Student: The target is a DUF4286 family protein from Actinomycetes: MNTAARWLLVVDVTVEESVEDDWNRWYDEVHLPEIAGCPGFVSGERYVSAAGGGRRYLSLYEIDDPAVLDGAEFRRRRGWSRFAPHVQATVRVYGRRAESGTEERAESGAGRAEARS

The starting design is an 88-residue minibinder: VKLRLSDYSFDDIEDAIELAADLLIENPDMPLDEVLRIAAKRLSGKSVEFSMSAAIIFLSEVRKMLRKRGYSFKEIARKFPQLNEYAV

Predicted structure:
Amino acid sequence: MNTAARWLLVVDVTVEESVEDDWNRWYDEVHLPEIAGCPGFVSGERYVSAAGGGRRYLSLYEIDDPAVLDGAEFRRRRGWSRFAPHVQATVRVYGRRAESGTEERAESGAGRAEARS
Amino acid sequence: VKLRLSDYSFDDIEDAIELAADLLIENPDMPLDEVLRIAAKRLSGKSVEFSMSAAIIFLSEVRKMLRKRGYSFKEIARKFPQLNEYAV
């Protein structure tokens, strides 16, 4: 584990069965290496839901900072290519919780936010 | 200063997601920058921009909302192709 890797980009995916094998091959051989190789990405790993859990896939990328997602290389590499009609994903960003104290996290649907006018 | 989703309640974020989905359904050609500006103003009450991480997260939830409203994967790709600009 890299001590500089304080954030996770989490991509939780469903994919239509008709393209699942081709999509996994593309993801493993092309997409994961390209995304994980972008500036500020420390690592990338993929997981699949437990047996009987259906067709959910999880990609976890360790990143230096959420700002790396503004990078030009990441913008060029992101996307689902020909699989876009068959894929749905939810994306979240988490900061490391415990080791160096509390840091704010950016994540969908989570927050300490209050409305402002 | 960029908008961070962690600054807002779940209910406020959901309201903004519903607004963004409504905008896309009513205006399929609307540029996502415009959708995001309107949603950010709904959330913050000000002219503020999403950070890229917040935009990616937010638009992934908008895509999920479109699914809940009955749009298939193929319909989303065909009707709202601009959403692919933020696919991860």

What is the site like?

Tutor: It includes a target strand running from V87 to V93, helical residues such as L69, D70, F74 and R75, and loop residues such as R78, W80 and P85. Every structure and binding effect here is a model's prediction, presumably a reasonable guess, but never a measurement.

Student: The first trial makes M52E and S60I in the binder's helix 3. What do the old residues touch?

Tutor: That is unknown, because the model cannot place the starting design with confidence. Predicted affinity falls with the pair. The variant has no reliable placement either, so contacts offer no explanation, and the start remains the baseline.

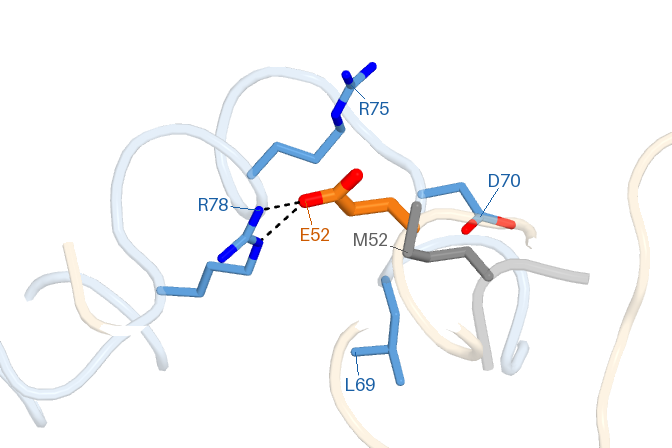
M52E near target L69, D70, R75 and R78, with the old side chain gray, the new one orange and target residues blue. The close-ups each come from a single predicted structure, whose polar contacts are dashed; a bond that most other predictions lack is treated as absent in the text.

Student: What about A87Q, in a binder loop?

Tutor: The alanine likewise has no contacts we can trust. This variant is more likely to bind, by the model, and becomes the baseline. It now has a defined pose, with Q87 lying against target W80 and forming a backbone-to-backbone hydrogen bond with target G79. That bond needs no particular side chain, so the gain may come from glutamine's longer reach over the tryptophan.

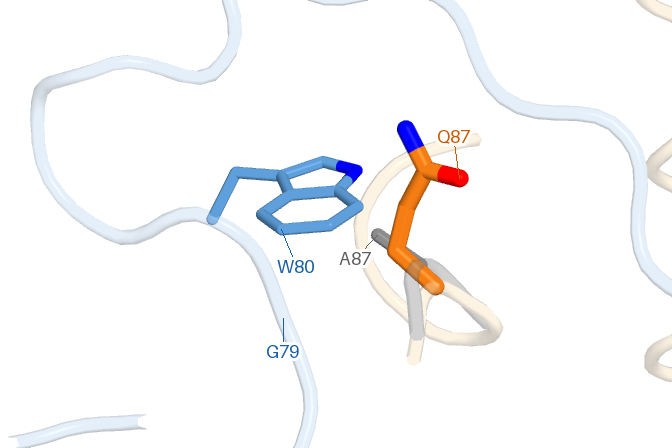
A87Q with target G79 and W80.

Student: Next is A77L, in helix 4, where the alanine rests on target P85.

Tutor: That is predicted to be harmful, and the pose becomes uncertain. A methyl group can sit close against a proline ring, whereas leucine probably needs more room than this spot offers.

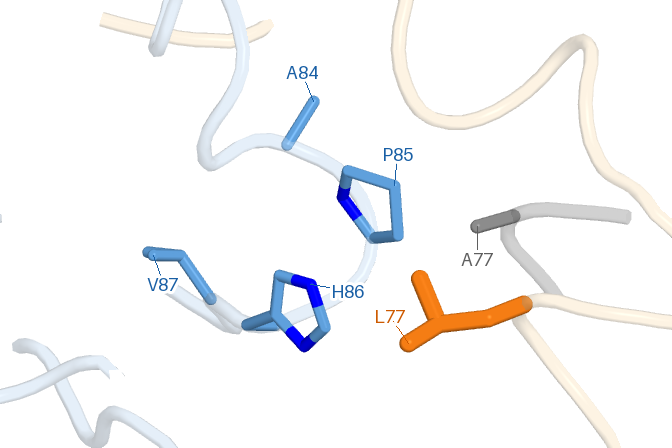
A77L beside target A84, P85, H86 and V87.

Student: And M52E by itself? In the baseline, the methionine packs against target L69 and D70, and its backbone hydrogen-bonds to D70.

Tutor: It is predicted to be harmless, with no real gain, and is not kept. The glutamate retains those contacts and forms salt bridges with target R75 and R78. However, it also sits near the negative D70, and binder I56 loses contact with target F74. The gains and costs may cancel.

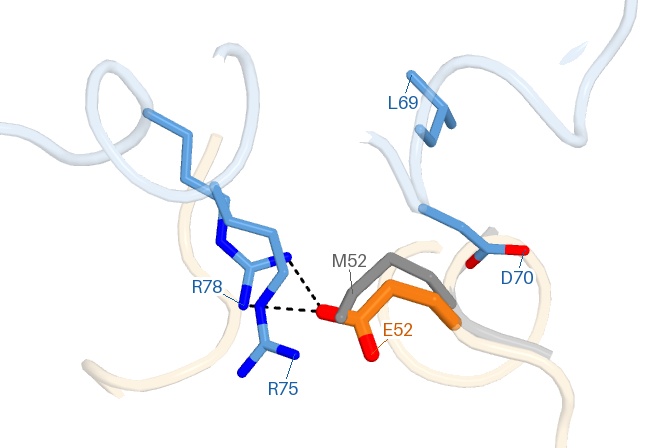
M52E among target L69, D70, R75 and R78.

Student: I13Q changes a helix 1 residue that has no consistent contact with the target. What happens?

Tutor: Predicted affinity holds about level, and the baseline stays. Glutamine finds no lasting partner either, which suggests this position contributes little to the interface.

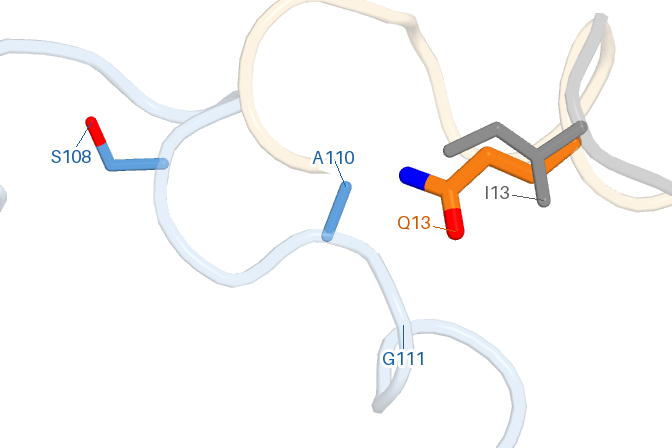
I13Q with target S108, A110 and G111.

Student: Then I13L comes with F73Y. Binder F73, in helix 4, lies against target T14, E16, H86 and Q88.

Tutor: Together they make the design less likely to bind, by the model, and no dependable pose remains. Since position 13 tolerates glutamine, I suspect tyrosine's added hydroxyl is hard to accommodate, but the trial does not separate the two substitutions.

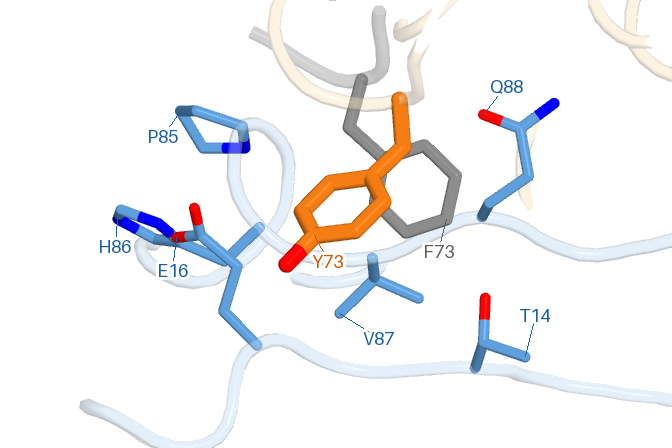
F73Y with target T14, E16, P85, H86, V87 and Q88.

Student: How does E61R fare? That helix 3 glutamate only grazes target T90.

Tutor: Predicted affinity falls, and the model loses confidence in the placement. So faint a contact hardly explains it. One possibility is charge: the target strand carries R92 close by, which could repel an arginine.

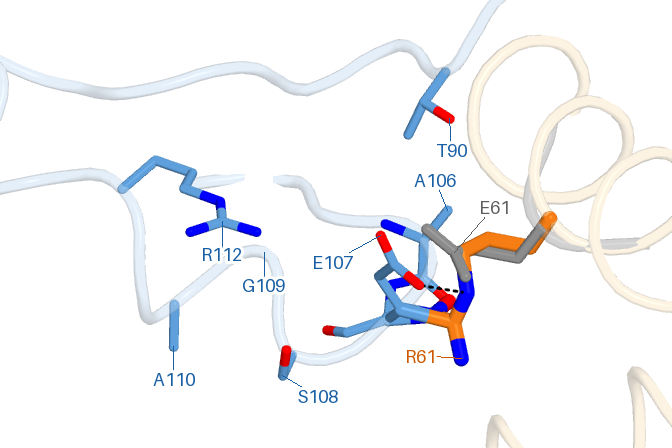
E61R with target T90, E107, A110 and R112.

Student: F10S replaces a helix 1 aromatic that just brushes target G109.

Tutor: The substitution is predicted to be harmless, though it earns no place in the baseline. Serine makes no persistent target contact, so the ring was probably adding little at the interface.

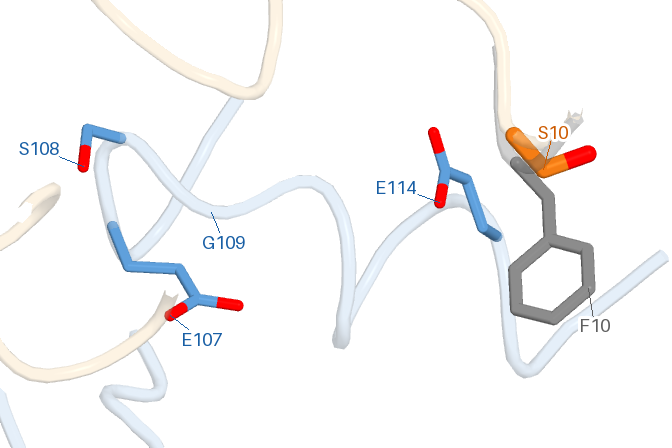
F10S near target E107, S108, G109 and E114.

Student: Now L5I, K64H and K74Y come together. What do those binder residues start with?

Tutor: L5, in a loop, has no regular target partner. K64, in helix 3, is near the like charge of target R92, and K74, in helix 4, lightly touches target E16, P85 and H86. The combination is predicted to be harmful, leaving no trustworthy pose. Removing a repulsion at 64 might seem useful, but any benefit is hidden, and no single substitution can be blamed.

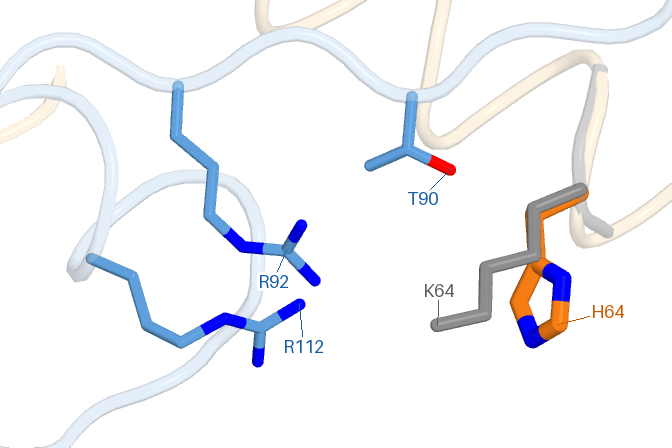
K64H, with the variant laid onto the earlier design's pose, near target T90, R92 and R112.

Student: What of S51A? The serine is in the loop before helix 3 and has only marginal contact with target D70.

Tutor: By the model, the variant is less likely to bind, and its position on the target is unresolved. The contacts don't account for that. Serine often caps the start of a helix with its hydroxyl, which alanine cannot do, so the cost may lie within the binder.

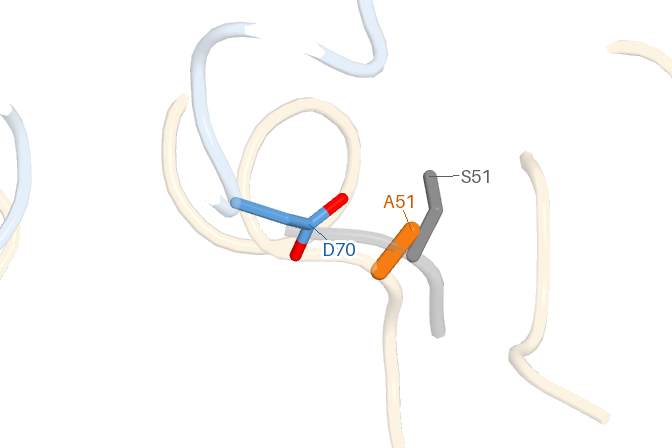
S51A beside target D70.

Student: The next trial combines S60N, K64I and I76Q. Binder S60 packs against target T90 and V91 and hydrogen-bonds to the V91 backbone. K64 is near target R92, and I76 skims target Q88.

Tutor: Predicted affinity falls sharply, and the pose is no longer credible. A small serine can approach a strand's backbone closely, and asparagine may be too large to do the same. That would also fit the earlier result with S60I, but both trials include other substitutions.

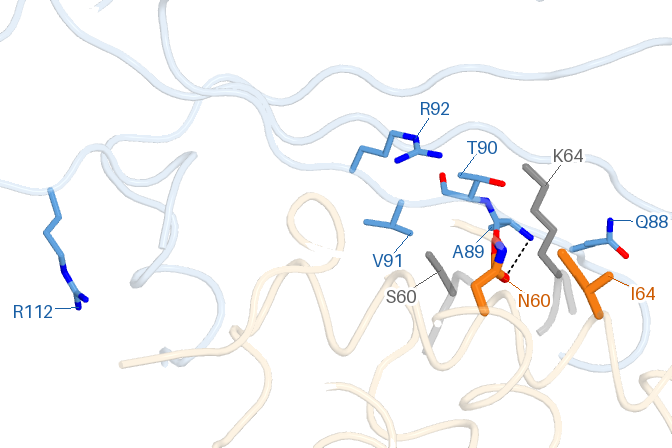
S60N and K64I along target Q88, A89, T90, V91 and R92, with R112 also drawn.

Student: What about F73V with K74R? The phenylalanine covers target T14, E16, H86 and Q88, while the lysine has only its light contacts with E16, P85 and H86.

Tutor: The pair is predicted to be helpful and joins A87Q in the baseline. Binder V73 settles against target H86 and V87, and binder R74 lies against target E16, forming a salt bridge. A smaller residue may let helix 4 seat better while arginine reaches the acid, though the credit cannot be divided.

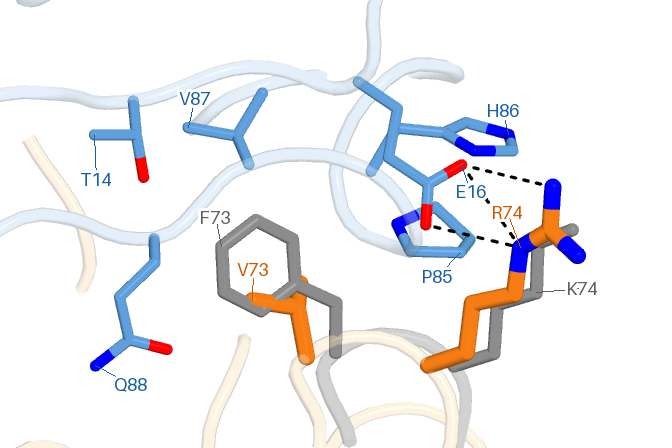
F73V and K74R with target T14, E16, P85, H86, V87 and Q88.

Student: I56R changes a helix 3 residue that sits against target F74 and V91.

Tutor: That makes the design far less likely to bind, by the model, with no convincing placement. Both partners are hydrophobic, and burying a long, charged side chain between them is probably costly.

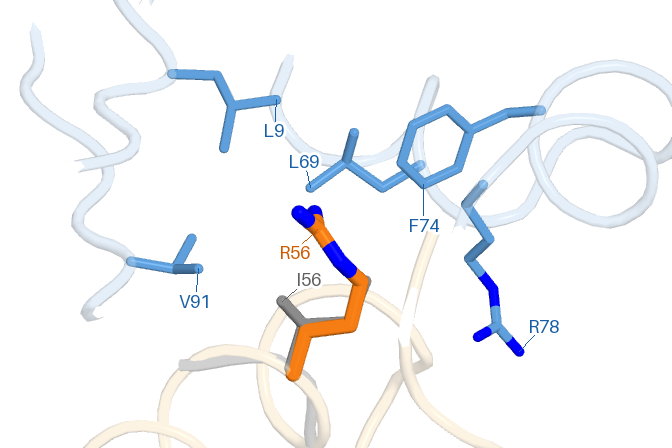
I56R, with the variant laid onto the earlier design's pose, among target L9, L69, F74, R78 and V91.

Student: And its neighbor, I57V? The isoleucine contacts target V91 and V93.

Tutor: Predicted affinity rises greatly, so the baseline takes this substitution. Valine packs against target V91 and R92, while binder R74 stops packing against target E16. Trimming one carbon keeps the position hydrophobic and may let helix 3 fit the strand more snugly, although the contacts alone don't explain so large a gain.

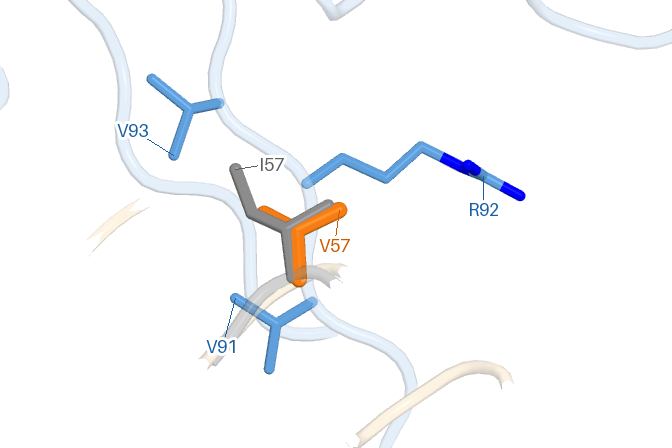
I57V against target V91, R92 and V93.

Student: R67V shortens a helix 3 side chain that lies against target Q88. Does it matter?

Tutor: Predicted affinity is essentially unchanged, and the arginine stays. Valine scarcely reaches target Q88, so that packing seems dispensable in this baseline.

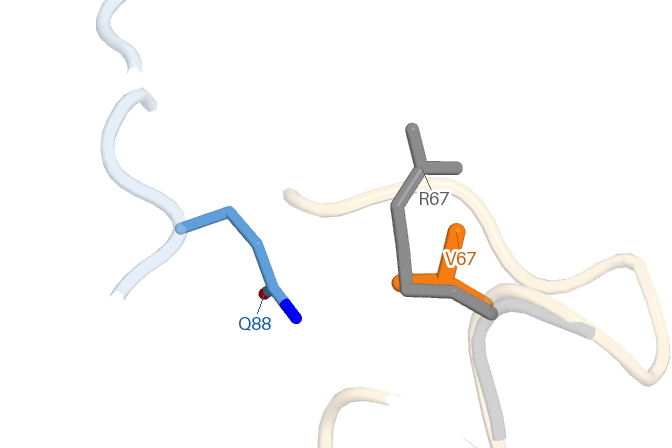
R67V beside target Q88.

Student: Now M52E, S53A and R63F are combined in helix 3. M52 lies against target L69 and D70, S53 grazes target P66, L69 and V93, and R63 hydrogen-bonds to the backbone of target V87.

Tutor: The set is predicted to be helpful, and all three are kept. E52 again forms salt bridges with target R75 and R78, despite the nearby D70. A53 only brushes target P66 and L69, and F63 trades the hydrogen bond for packing against target Q88.

Elsewhere, binder R67 gains a hydrogen bond to target Q88, and binder R74 gains a backbone one with target P85. Binder V88 loses its backbone bonds to target H31 and G79. Since M52E alone made no difference earlier, the gain may come from its companions or from the changed baseline.

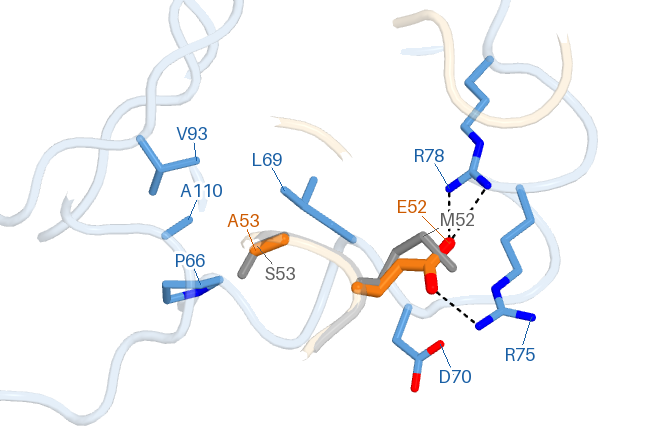
M52E and S53A with target P66, L69, D70, R75, R78 and V93.

Student: Which design comes out best overall?

Tutor: This one, carrying M52E, S53A, I57V, R63F, F73V, K74R and A87Q: VKLRLSDYSFDDIEDAIELAADLLIENPDMPLDEVLRIAAKRLSGKSVEFSEAAAIVFLSEVFKMLRKRGYSVREIARKFPQLNEYQV

Its modelled interface is confident, and its predicted affinity is far above that of the start.

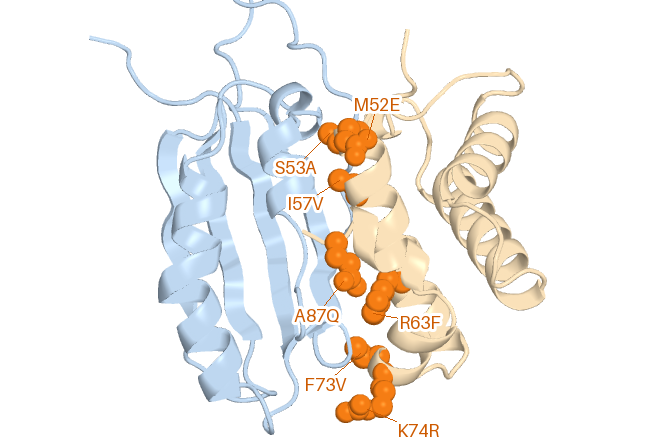
The whole final complex, with the target pale blue, the binder pale orange and side chains that differ from the start as orange spheres.

Student: So what does this target want from a binder?

Tutor: The predictions favor a close-fitting helix 3 along the target strand. That means a hydrophobic residue at binder 56 against target L69 and V91, a compact valine at 57, and a small hydrogen-bonding serine at 60. Acids at binder 52 and 61 meet the target's arginines, R75 and R78 for the first and R92 for the second. Binder F63 and R67 cover target Q88, though the arginine seems optional.

In helix 4, the predictions favor small nonpolar residues at 73 and 77 against target P85 to V87. In the binder's closing loop, Q87 lies on target W80, and V88 on target F74.

They argue against arginine at binder 56 or 61, leucine's bulk at 77 and losing the serine at 51. Larger residues at 60 and tyrosine at 73 are also suspect, though they appear only alongside other substitutions.